# Designing a minibinder against PTS lactose/cellobiose transporter subunit IIA

The binder covers a helical surface of PTS lactose/cellobiose transporter subunit IIA, where hydrophobic side chains lie among histidines and acidic residues. All structures and changes in binding described here come from computation, not experiment.

Target sequence: MSFQIITEAGTAKSDAMEALYAAKDGNYDLAKEKMKSANETIGKASHAHFEVIQKEAQGEQLEFKVLFLHAEDQLLTTQTLILLVEELIAVHKKIDSK

Starting minibinder, 72 residues: DDDEYQRVMRKVSLILILVRKAVRQSSNPTTRRRAVRAAIRVVRDIKDEVDDDDEEIQEALDAALKILERLL

Structure prediction before any mutation:
Amino acid sequence: MSFQIITEAGTAKSDAMEALYAAKDGNYDLAKEKMKSANETIGKASHAHFEVIQKEAQGEQLEFKVLFLHAEDQLLTTQTLILLVEELIAVHKKIDSK
Amino acid sequence: DDDEYQRVMRKVSLILILVRKAVRQSSNPTTRRRAVRAAIRVVRDIKDEVDDDDEEIQEALDAALKILERLL
């Protein structure tokens, strides 16, 4: 599960960065498509994260604790990146509408 | 539905990450309890915004509250 979370966070980061690059080029349709993909992928990672936390709370011992902590860091940084990219795309749209 | 469920799960996941970091990093029990209580308040606010009839979301939020309450 931790490896899945790390992989999905990495995919979401890549899609978010591609969305930003598309918006900088004025391609807001592609930017929207890439942000939709990033949000869907990070949603899957978040659900997997919650399942691990629930299992640990029920008494299941978490294997590879260092890897899981890394996965949590990737989730946090990726959600922060997505938030900032959404705001930057909005800024580019506002500039282009002038 | 699935879009609202995913949005709620993202918020719950983020809250749990931040609380787990605060608990791990602080040796001060008062500071830990304040962080956990703030997280509980946020989850309860989410429960109030979500339709009571959305059983799947409400069950997930209740599970999150139980996890947080054990950290107090």

The binder's first helix supplies most of the contacts, and its third helix reaches target Phe50, Ile53, Gln54 and Ala57. Mutations always refer to the binder. Each variant is made from, and compared with, the best design so far, called the baseline.

## Along the first helix

Would p.Arg10Gln + p.Ile17Thr make a stronger or a weaker candidate for binding? Much weaker, the prediction suggests. In the baseline, binder Arg10 hydrogen-bonds to target Asn39 and lies against Ile42, Gly43 and Ser46, while binder Ile17 nestles among target His49, Glu72, Leu75 and Leu76. The variant cannot be placed reliably on the target, perhaps because both replacements offer less hydrocarbon surface.

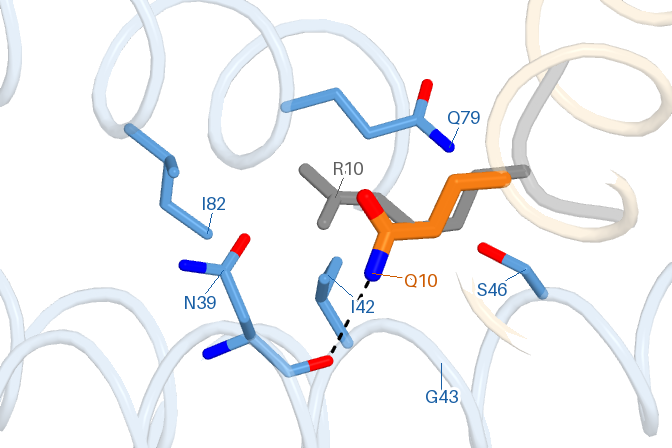
The p.Arg10Gln site near target Asn39, Ile42 and Gly43, with the old side chain gray, the new one orange and target residues blue. Dashes in these pictures mark polar contacts in a single prediction; the discussion ignores those that don't recur across predictions.

Is p.Leu14Ile + p.Arg24Asn predicted to bind more poorly than the baseline? Yes, more poorly. Binder Leu14 only grazes target Leu76 and Gln79, and isoleucine settles against Gln79. Position 24 loses its faint touch on target Leu69. These small shifts explain little, though both new residues are generally less suited to a helix.

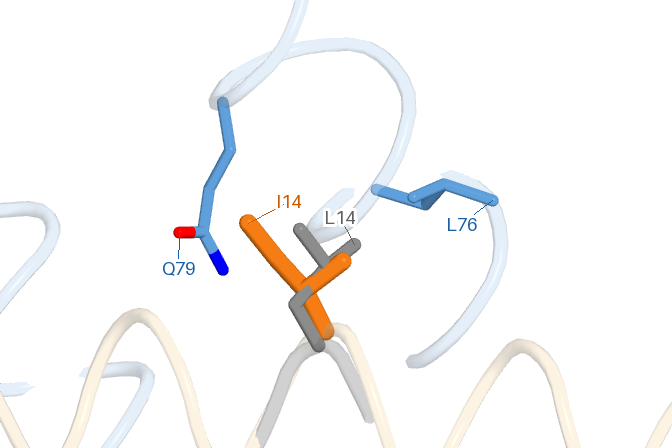
The p.Leu14Ile site with target Leu76 and Gln79.

What is the predicted binding outcome of p.Ser13Leu + p.Ala60Asn? A large reduction. Binder Ser13 sits against target Ser46 and hydrogen-bonds to His49, and binder Ala60, in the third helix, brushes target Phe50. No dependable binding mode emerges. Leucine cannot make serine's hydrogen bond, and polar asparagine may be a poor neighbour for the aromatic ring.

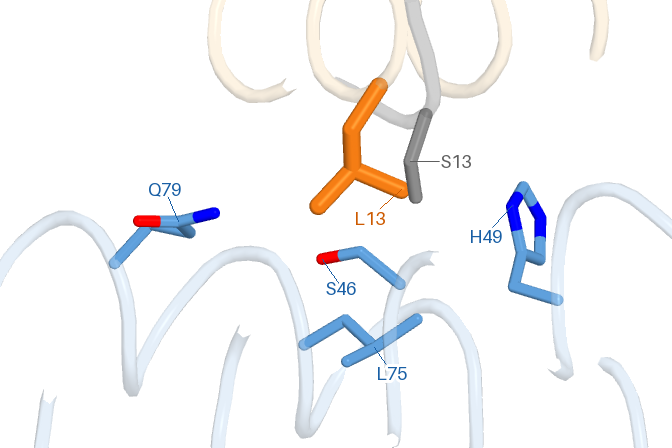
The p.Ser13Leu site with target Ser46 and His49.

How does p.Leu16Val + p.Lys21Arg affect the computed favourability of binding? It falls sharply. Binder Leu16 covers target Phe50 and Ile53, while binder Lys21 forms a salt bridge with target Asp73 and leans on Leu76. The variant's placement is uncertain. Although both mutations are conservative, valine may fall short of the hydrophobic patch, and arginine presents its charge with a different geometry.

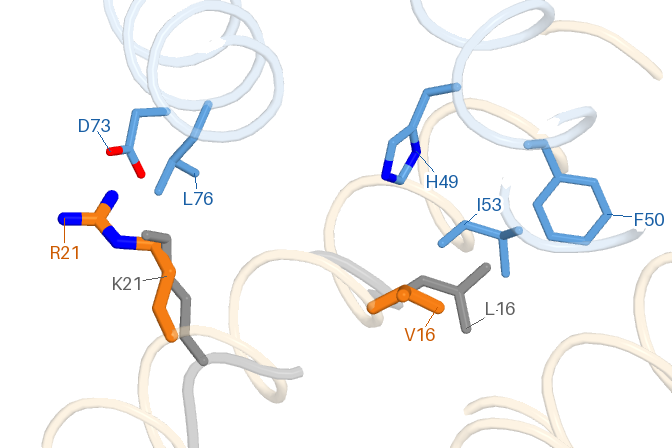
The p.Leu16Val and p.Lys21Arg sites with target Phe50, Ile53, Asp73 and Leu76.

## Around target His47, His49 and Phe50

Would p.Tyr5Trp + p.Gln6Thr be a stronger or a weaker candidate? Stronger, according to the prediction. Binder Tyr5 both rests on target His47 and hydrogen-bonds to it, and tryptophan keeps only the packing. Binder Thr6 skims target Asn39 and Gly43, where glutamine had no lasting contact. The broader aromatic ring may compensate for the lost bond, but either mutation could supply the gain. This variant becomes the baseline.

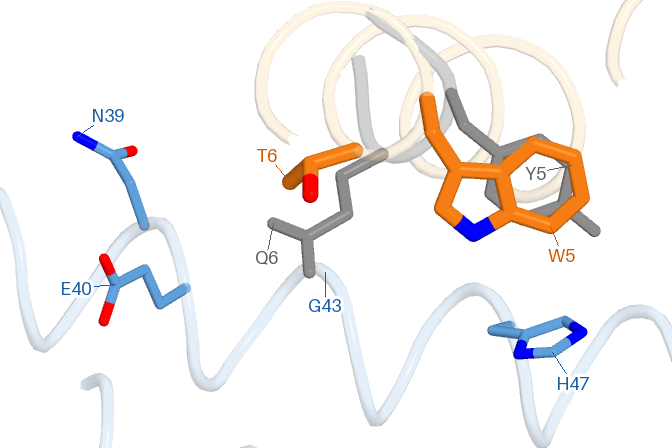
The p.Tyr5Trp and p.Gln6Thr sites with target Asn39, Gly43 and His47.

Is p.Val8Ala + p.Ala64Gly expected to be a poorer binder than this baseline? Yes, far poorer. Binder Val8 makes no persistent contact with the target, whereas binder Ala64 touches target Phe50. The variant has no well-defined position on the target. Glycine removes the contacting methyl group and tends to loosen helices, and trimming Val8 might weaken the binder's own packing.

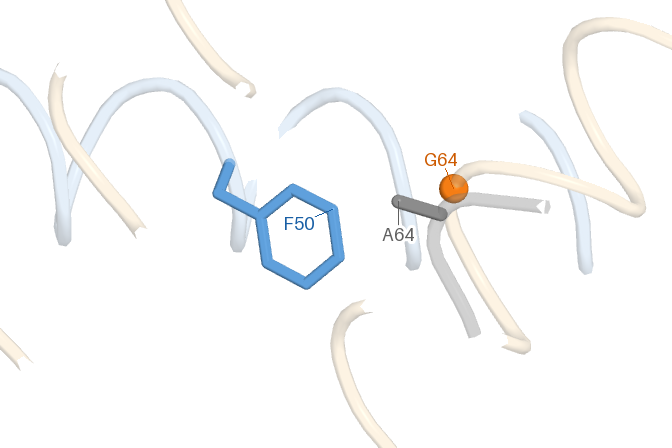
The p.Ala64Gly site with target Phe50.

What binding outcome is computed for p.Ser13Asp + p.Arg20His? A steep reduction. Besides the bond from binder Ser13 to target His49, this pair disturbs binder Arg20, which lies on target Ile53 and forms salt bridges with Glu56 and Glu72. No trustworthy complex is obtained. Shorter, mostly neutral histidine is unlikely to replace those bridges, and aspartate may bury a charge.

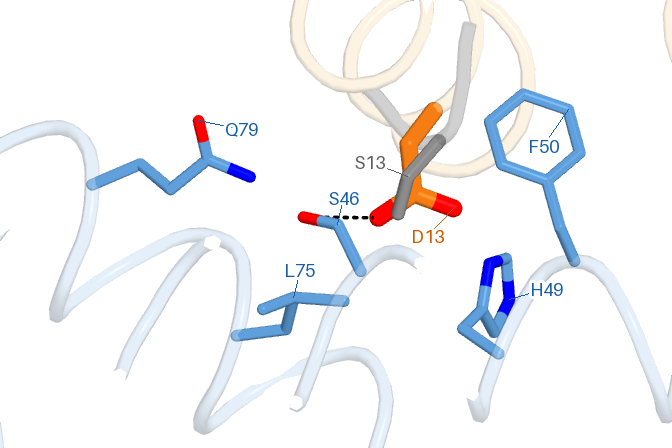
The p.Ser13Asp site with target Ser46 and His49.

How is the predicted favourability of binding affected by p.Arg10Tyr + p.Ala60Leu? It goes down. Binder Tyr10 keeps target Ile42, gives up Asn39 and Gly43, and reaches Leu83 and Gln79, hydrogen-bonding to the latter's backbone. Binder Leu60 and Ala63 now rest on target Phe50, while binder Ala64 leaves it. Binder Met9 gains target Ser46, and binder Ser13 gains a hydrogen bond to target Gln79 but packs less on His49. The new contacts apparently do not repay those lost.

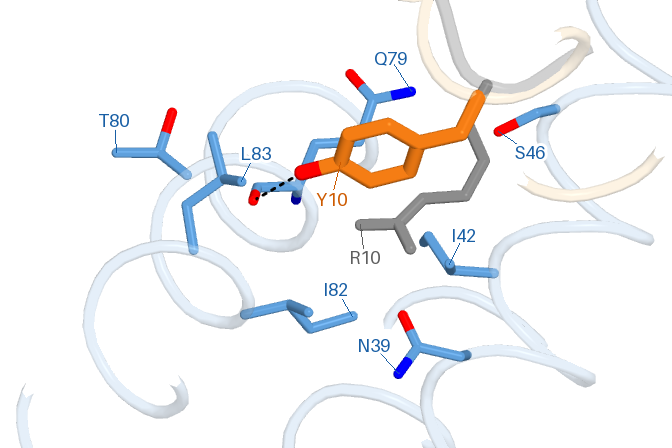
The p.Arg10Tyr site with target Asn39, Ile42, Gln79 and Leu83.

## The first helix's charged and hydrophobic residues

Would p.Arg10Leu + p.Arg20Asp give a stronger or a weaker candidate? A much weaker one is predicted. Leucine cannot reproduce the hydrogen bond from binder Arg10 to target Asn39. Aspartate at position 20 would face target Glu56 and Glu72 with their own charge, plausibly turning attraction into repulsion. The modelling finds no convincing arrangement.

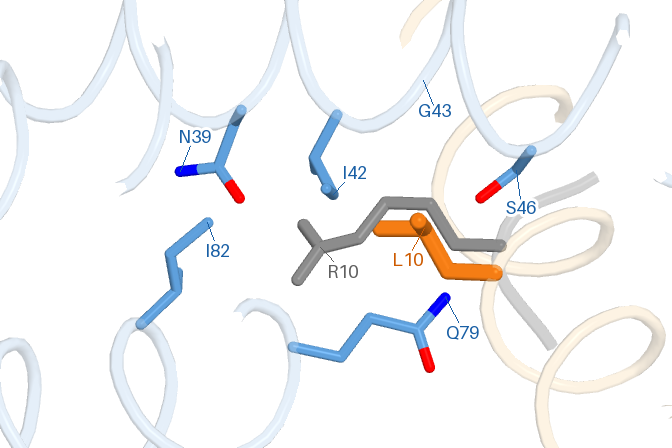
The p.Arg10Leu site with target Asn39, Ile42 and Gly43.

Is p.Met9Lys + p.Leu18Val a poorer binder than the baseline in the prediction? Yes, by a wide margin. Binder Met9 lies against target His47 and Phe50, and binder Leu18 against target Leu76. How the variant would sit is unresolved. Lysine may bring an unpaired charge into the aromatic patch, while valine shortens a hydrophobic contact.

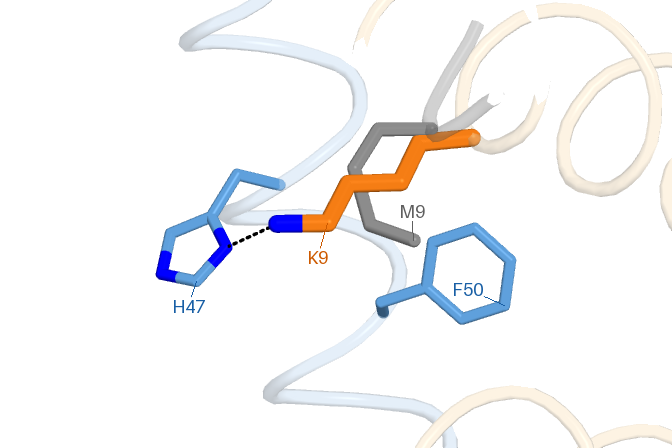
The p.Met9Lys site with target His47 and Phe50.

What is the modelled outcome of p.Leu14Pro + p.Leu16Gly? A major reduction in binding. Binder Leu14 is at the fringe, near target Leu76 and Gln79, but glycine at 16 removes the side chain covering target Phe50 and Ile53. Proline and glycine also both destabilise helices, which may explain why no reliable complex appears.

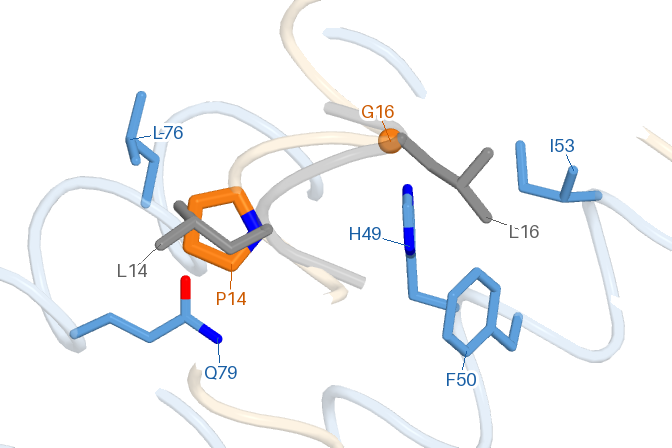
The p.Leu14Pro and p.Leu16Gly sites with target Phe50, Ile53, Leu76 and Gln79.

What do p.Ser13Ala + p.Leu14Gln do to the expected favourability of binding? It drops steeply, and the binder's placement becomes doubtful. Alanine is small but lacks the hydroxyl with which binder Ser13 bonds to target His49. Glutamine at 14 puts a polar group near target Leu76. Either change could be responsible.

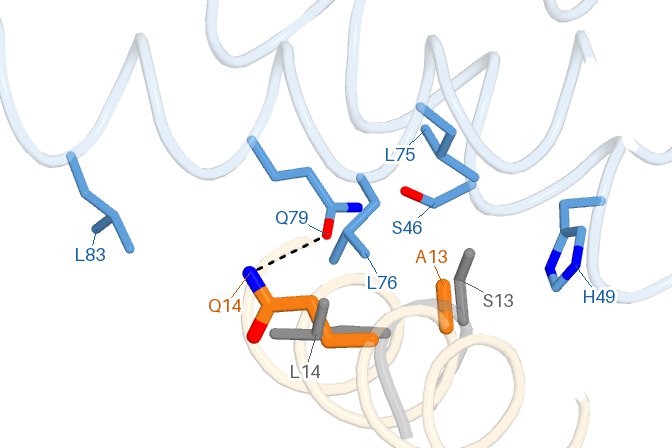
The p.Ser13Ala and p.Leu14Gln sites with target Ser46, His49, Leu76 and Gln79.

Would p.Arg10Gln + p.Ile17Lys be a stronger or a weaker candidate? Far weaker, the calculation suggests, with no credible binding mode. Glutamine shortens the side chain that reaches target Asn39. Lysine at 17 could in principle pair with target Glu72, but its charge would replace a hydrophobic contact with Leu75 and Leu76. Since p.Arg10Gln is again accompanied by a change at 17, its own effect remains unknown.

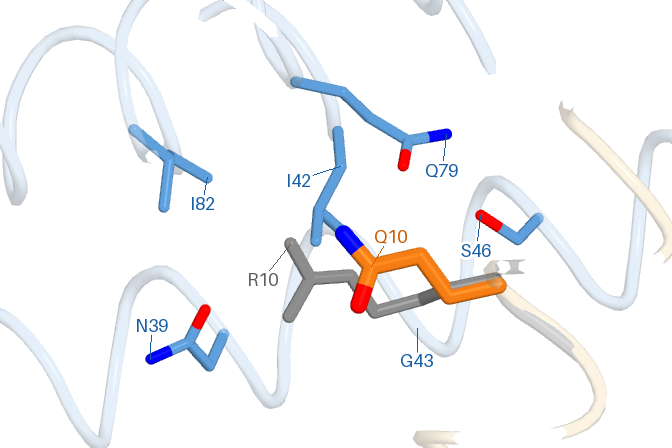
The p.Arg10Gln site near target Asn39, Ile42 and Gly43, with the variant laid onto the earlier design's pose.

## Where the first and third helices meet the target

Is p.Met9Ile + p.Ala60Met computed to bind more poorly than the baseline? No, it is predicted to bind far better. Binder Ile9 keeps target His47 and Phe50 and adds Ser46. Binder Met60 lies firmly against target Phe50, which alanine only brushed, while binder Ser13 packs less on target His49 but retains its hydrogen bond. Fuller cover of this patch may explain the gain. However, Leu60 also reached Phe50 in a variant that fared worse, so that contact is no guarantee. Both mutations enter the baseline.

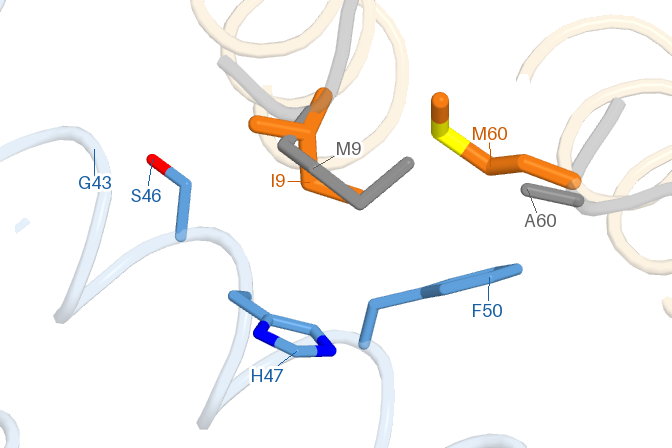
The p.Met9Ile and p.Ala60Met sites with target Ser46, His47 and Phe50.

What binding outcome is expected from p.Ser13Pro + p.Ile67Leu? A large reduction, with no settled position on the target. Proline removes the hydroxyl that bonds to target His49 and may kink the first helix. Binder Ile67 rests on target Ile53 and Gln54, and any effect of leucine's different branching cannot be separated from that of the proline.

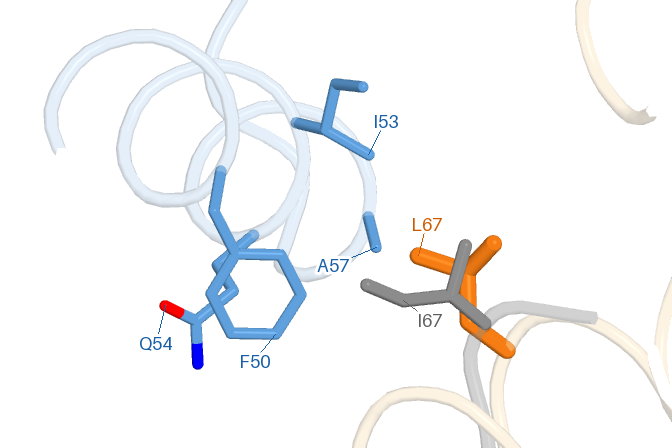
The p.Ile67Leu site near target Ile53 and Gln54, with the variant laid onto the earlier design's pose.

How does the modelled favourability of binding respond to p.Ile17Met + p.Arg24Met? It goes down greatly. Yet binder Met17 meets the same target residues as isoleucine, namely His49, Glu72, Leu75 and Leu76, and binder Met24 rests on target Leu69 as arginine does in this baseline. The contacts do not explain the result. Greater flexibility at 17 or the loss of positive charge near an acidic surface might contribute.

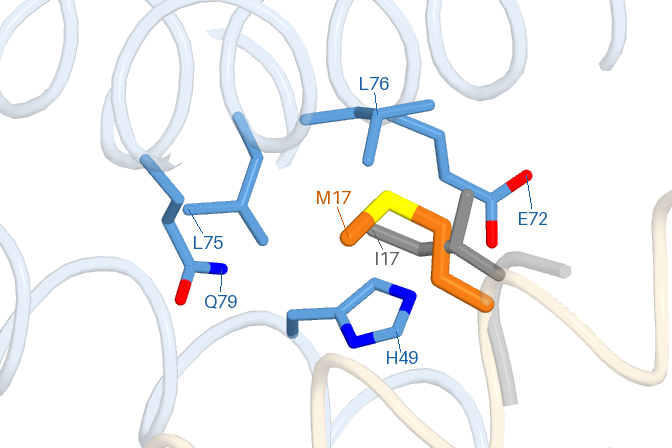
The p.Ile17Met site with target His49, Glu72, Leu75 and Leu76.

Would p.Ala63Ile + p.Arg70Asp make a stronger or a weaker candidate? Neither, as it is predicted to be about equivalent. Binder Ile63 turns a glancing contact with target Phe50 and Gln54 into real packing, while position 70 loses its hydrogen bond to the backbone of target Ala57. The effects may cancel, or both may be small. The baseline stays unchanged.

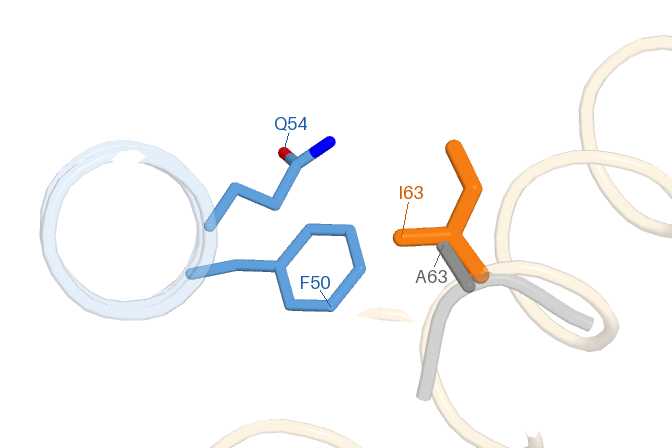
The p.Ala63Ile site with target Phe50 and Gln54.

## Target Glu72 and the binder's periphery

Is p.Ile17Ser + p.Arg20Met predicted to be a poorer binder than the baseline? Yes, much poorer. Binder Ser17 loses target Leu75 and Leu76 and only skims His49 and Glu72. Binder Met20 holds no lasting contact, giving up target Ile53 and the salt bridges with Glu56 and Glu72. Losing hydrophobic packing and charge pairing together probably accounts for the decline.

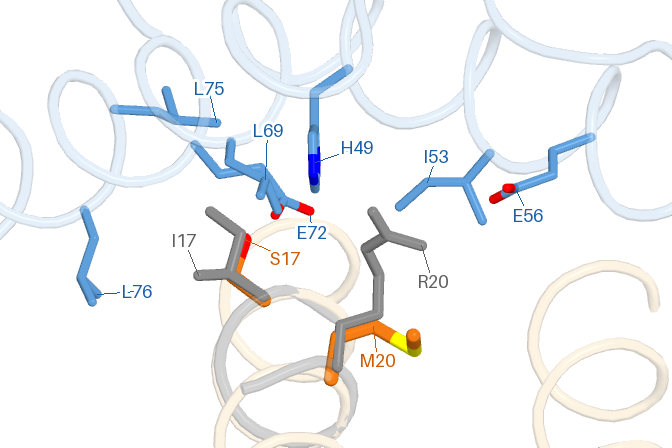
The p.Ile17Ser and p.Arg20Met sites with target Ile53, Glu56, Glu72, Leu75 and Leu76.

What is the computed binding outcome of p.Asp1Ser + p.Val42Ala? An improvement. Binder position 1, in the N-terminal loop, and position 42, in the second helix, make no sustained target contact before or after. Any explanation is therefore indirect, such as less negative charge or alanine's preference for helices. Both mutations are kept.

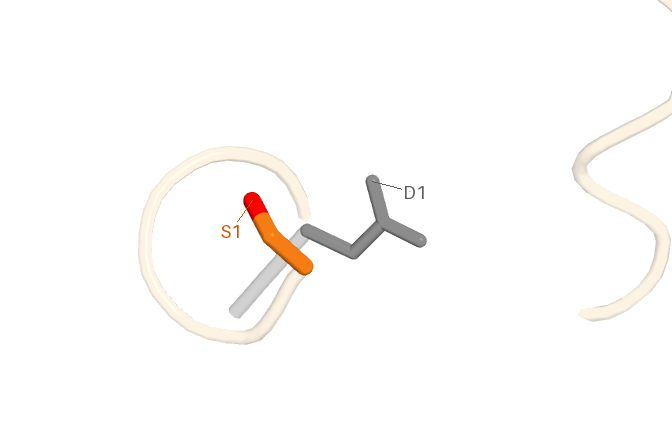
The p.Asp1Ser site, with no target residue close enough to be drawn.

## What this target wants from a binder

The best design carries p.Asp1Ser + p.Tyr5Trp + p.Gln6Thr + p.Met9Ile + p.Val42Ala + p.Ala60Met. It is predicted to bind far better than the starting design, and its interface is modelled with confidence.

Final sequence: SDDEWTRVIRKVSLILILVRKAVRQSSNPTTRRRAVRAAIRAVRDIKDEVDDDDEEIQEMLDAALKILERLL

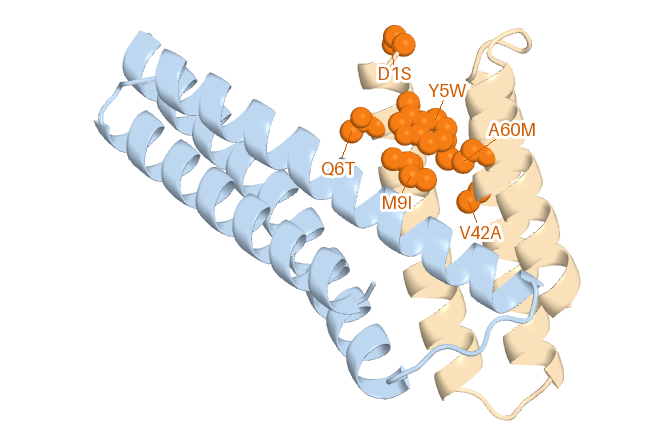
The whole final complex, with the target pale blue, the binder pale orange and side chains that differ from the start as orange spheres.

Mutations were always tried in pairs, so preferences at single positions are inferences. The predictions favour hydrophobic cover of target Phe50 by binder Ile9, Val12, Leu16, Met60 and Ala64, with binder Trp5 against target His47 and binder Ile67 on target Ile53 and Gln54. Around target Leu76 they favour binder Leu14, Leu18 and the branched Ile17, for which even methionine appears only in a much weaker variant.

The favoured polar contacts join binder Arg10 to target Asn39, the small hydroxyl-bearing binder Ser13 to target His49, binder Arg20 to target Glu56 and Glu72, and binder Lys21 to target Asp73. The third helix's edge, at positions 63 and 70, appears more tolerant.

The predictions disfavour proline or glycine in the contacting helices, shorter or charged replacements on the hydrophobic face, and loss of the serine at 13 or the positive charge at 20.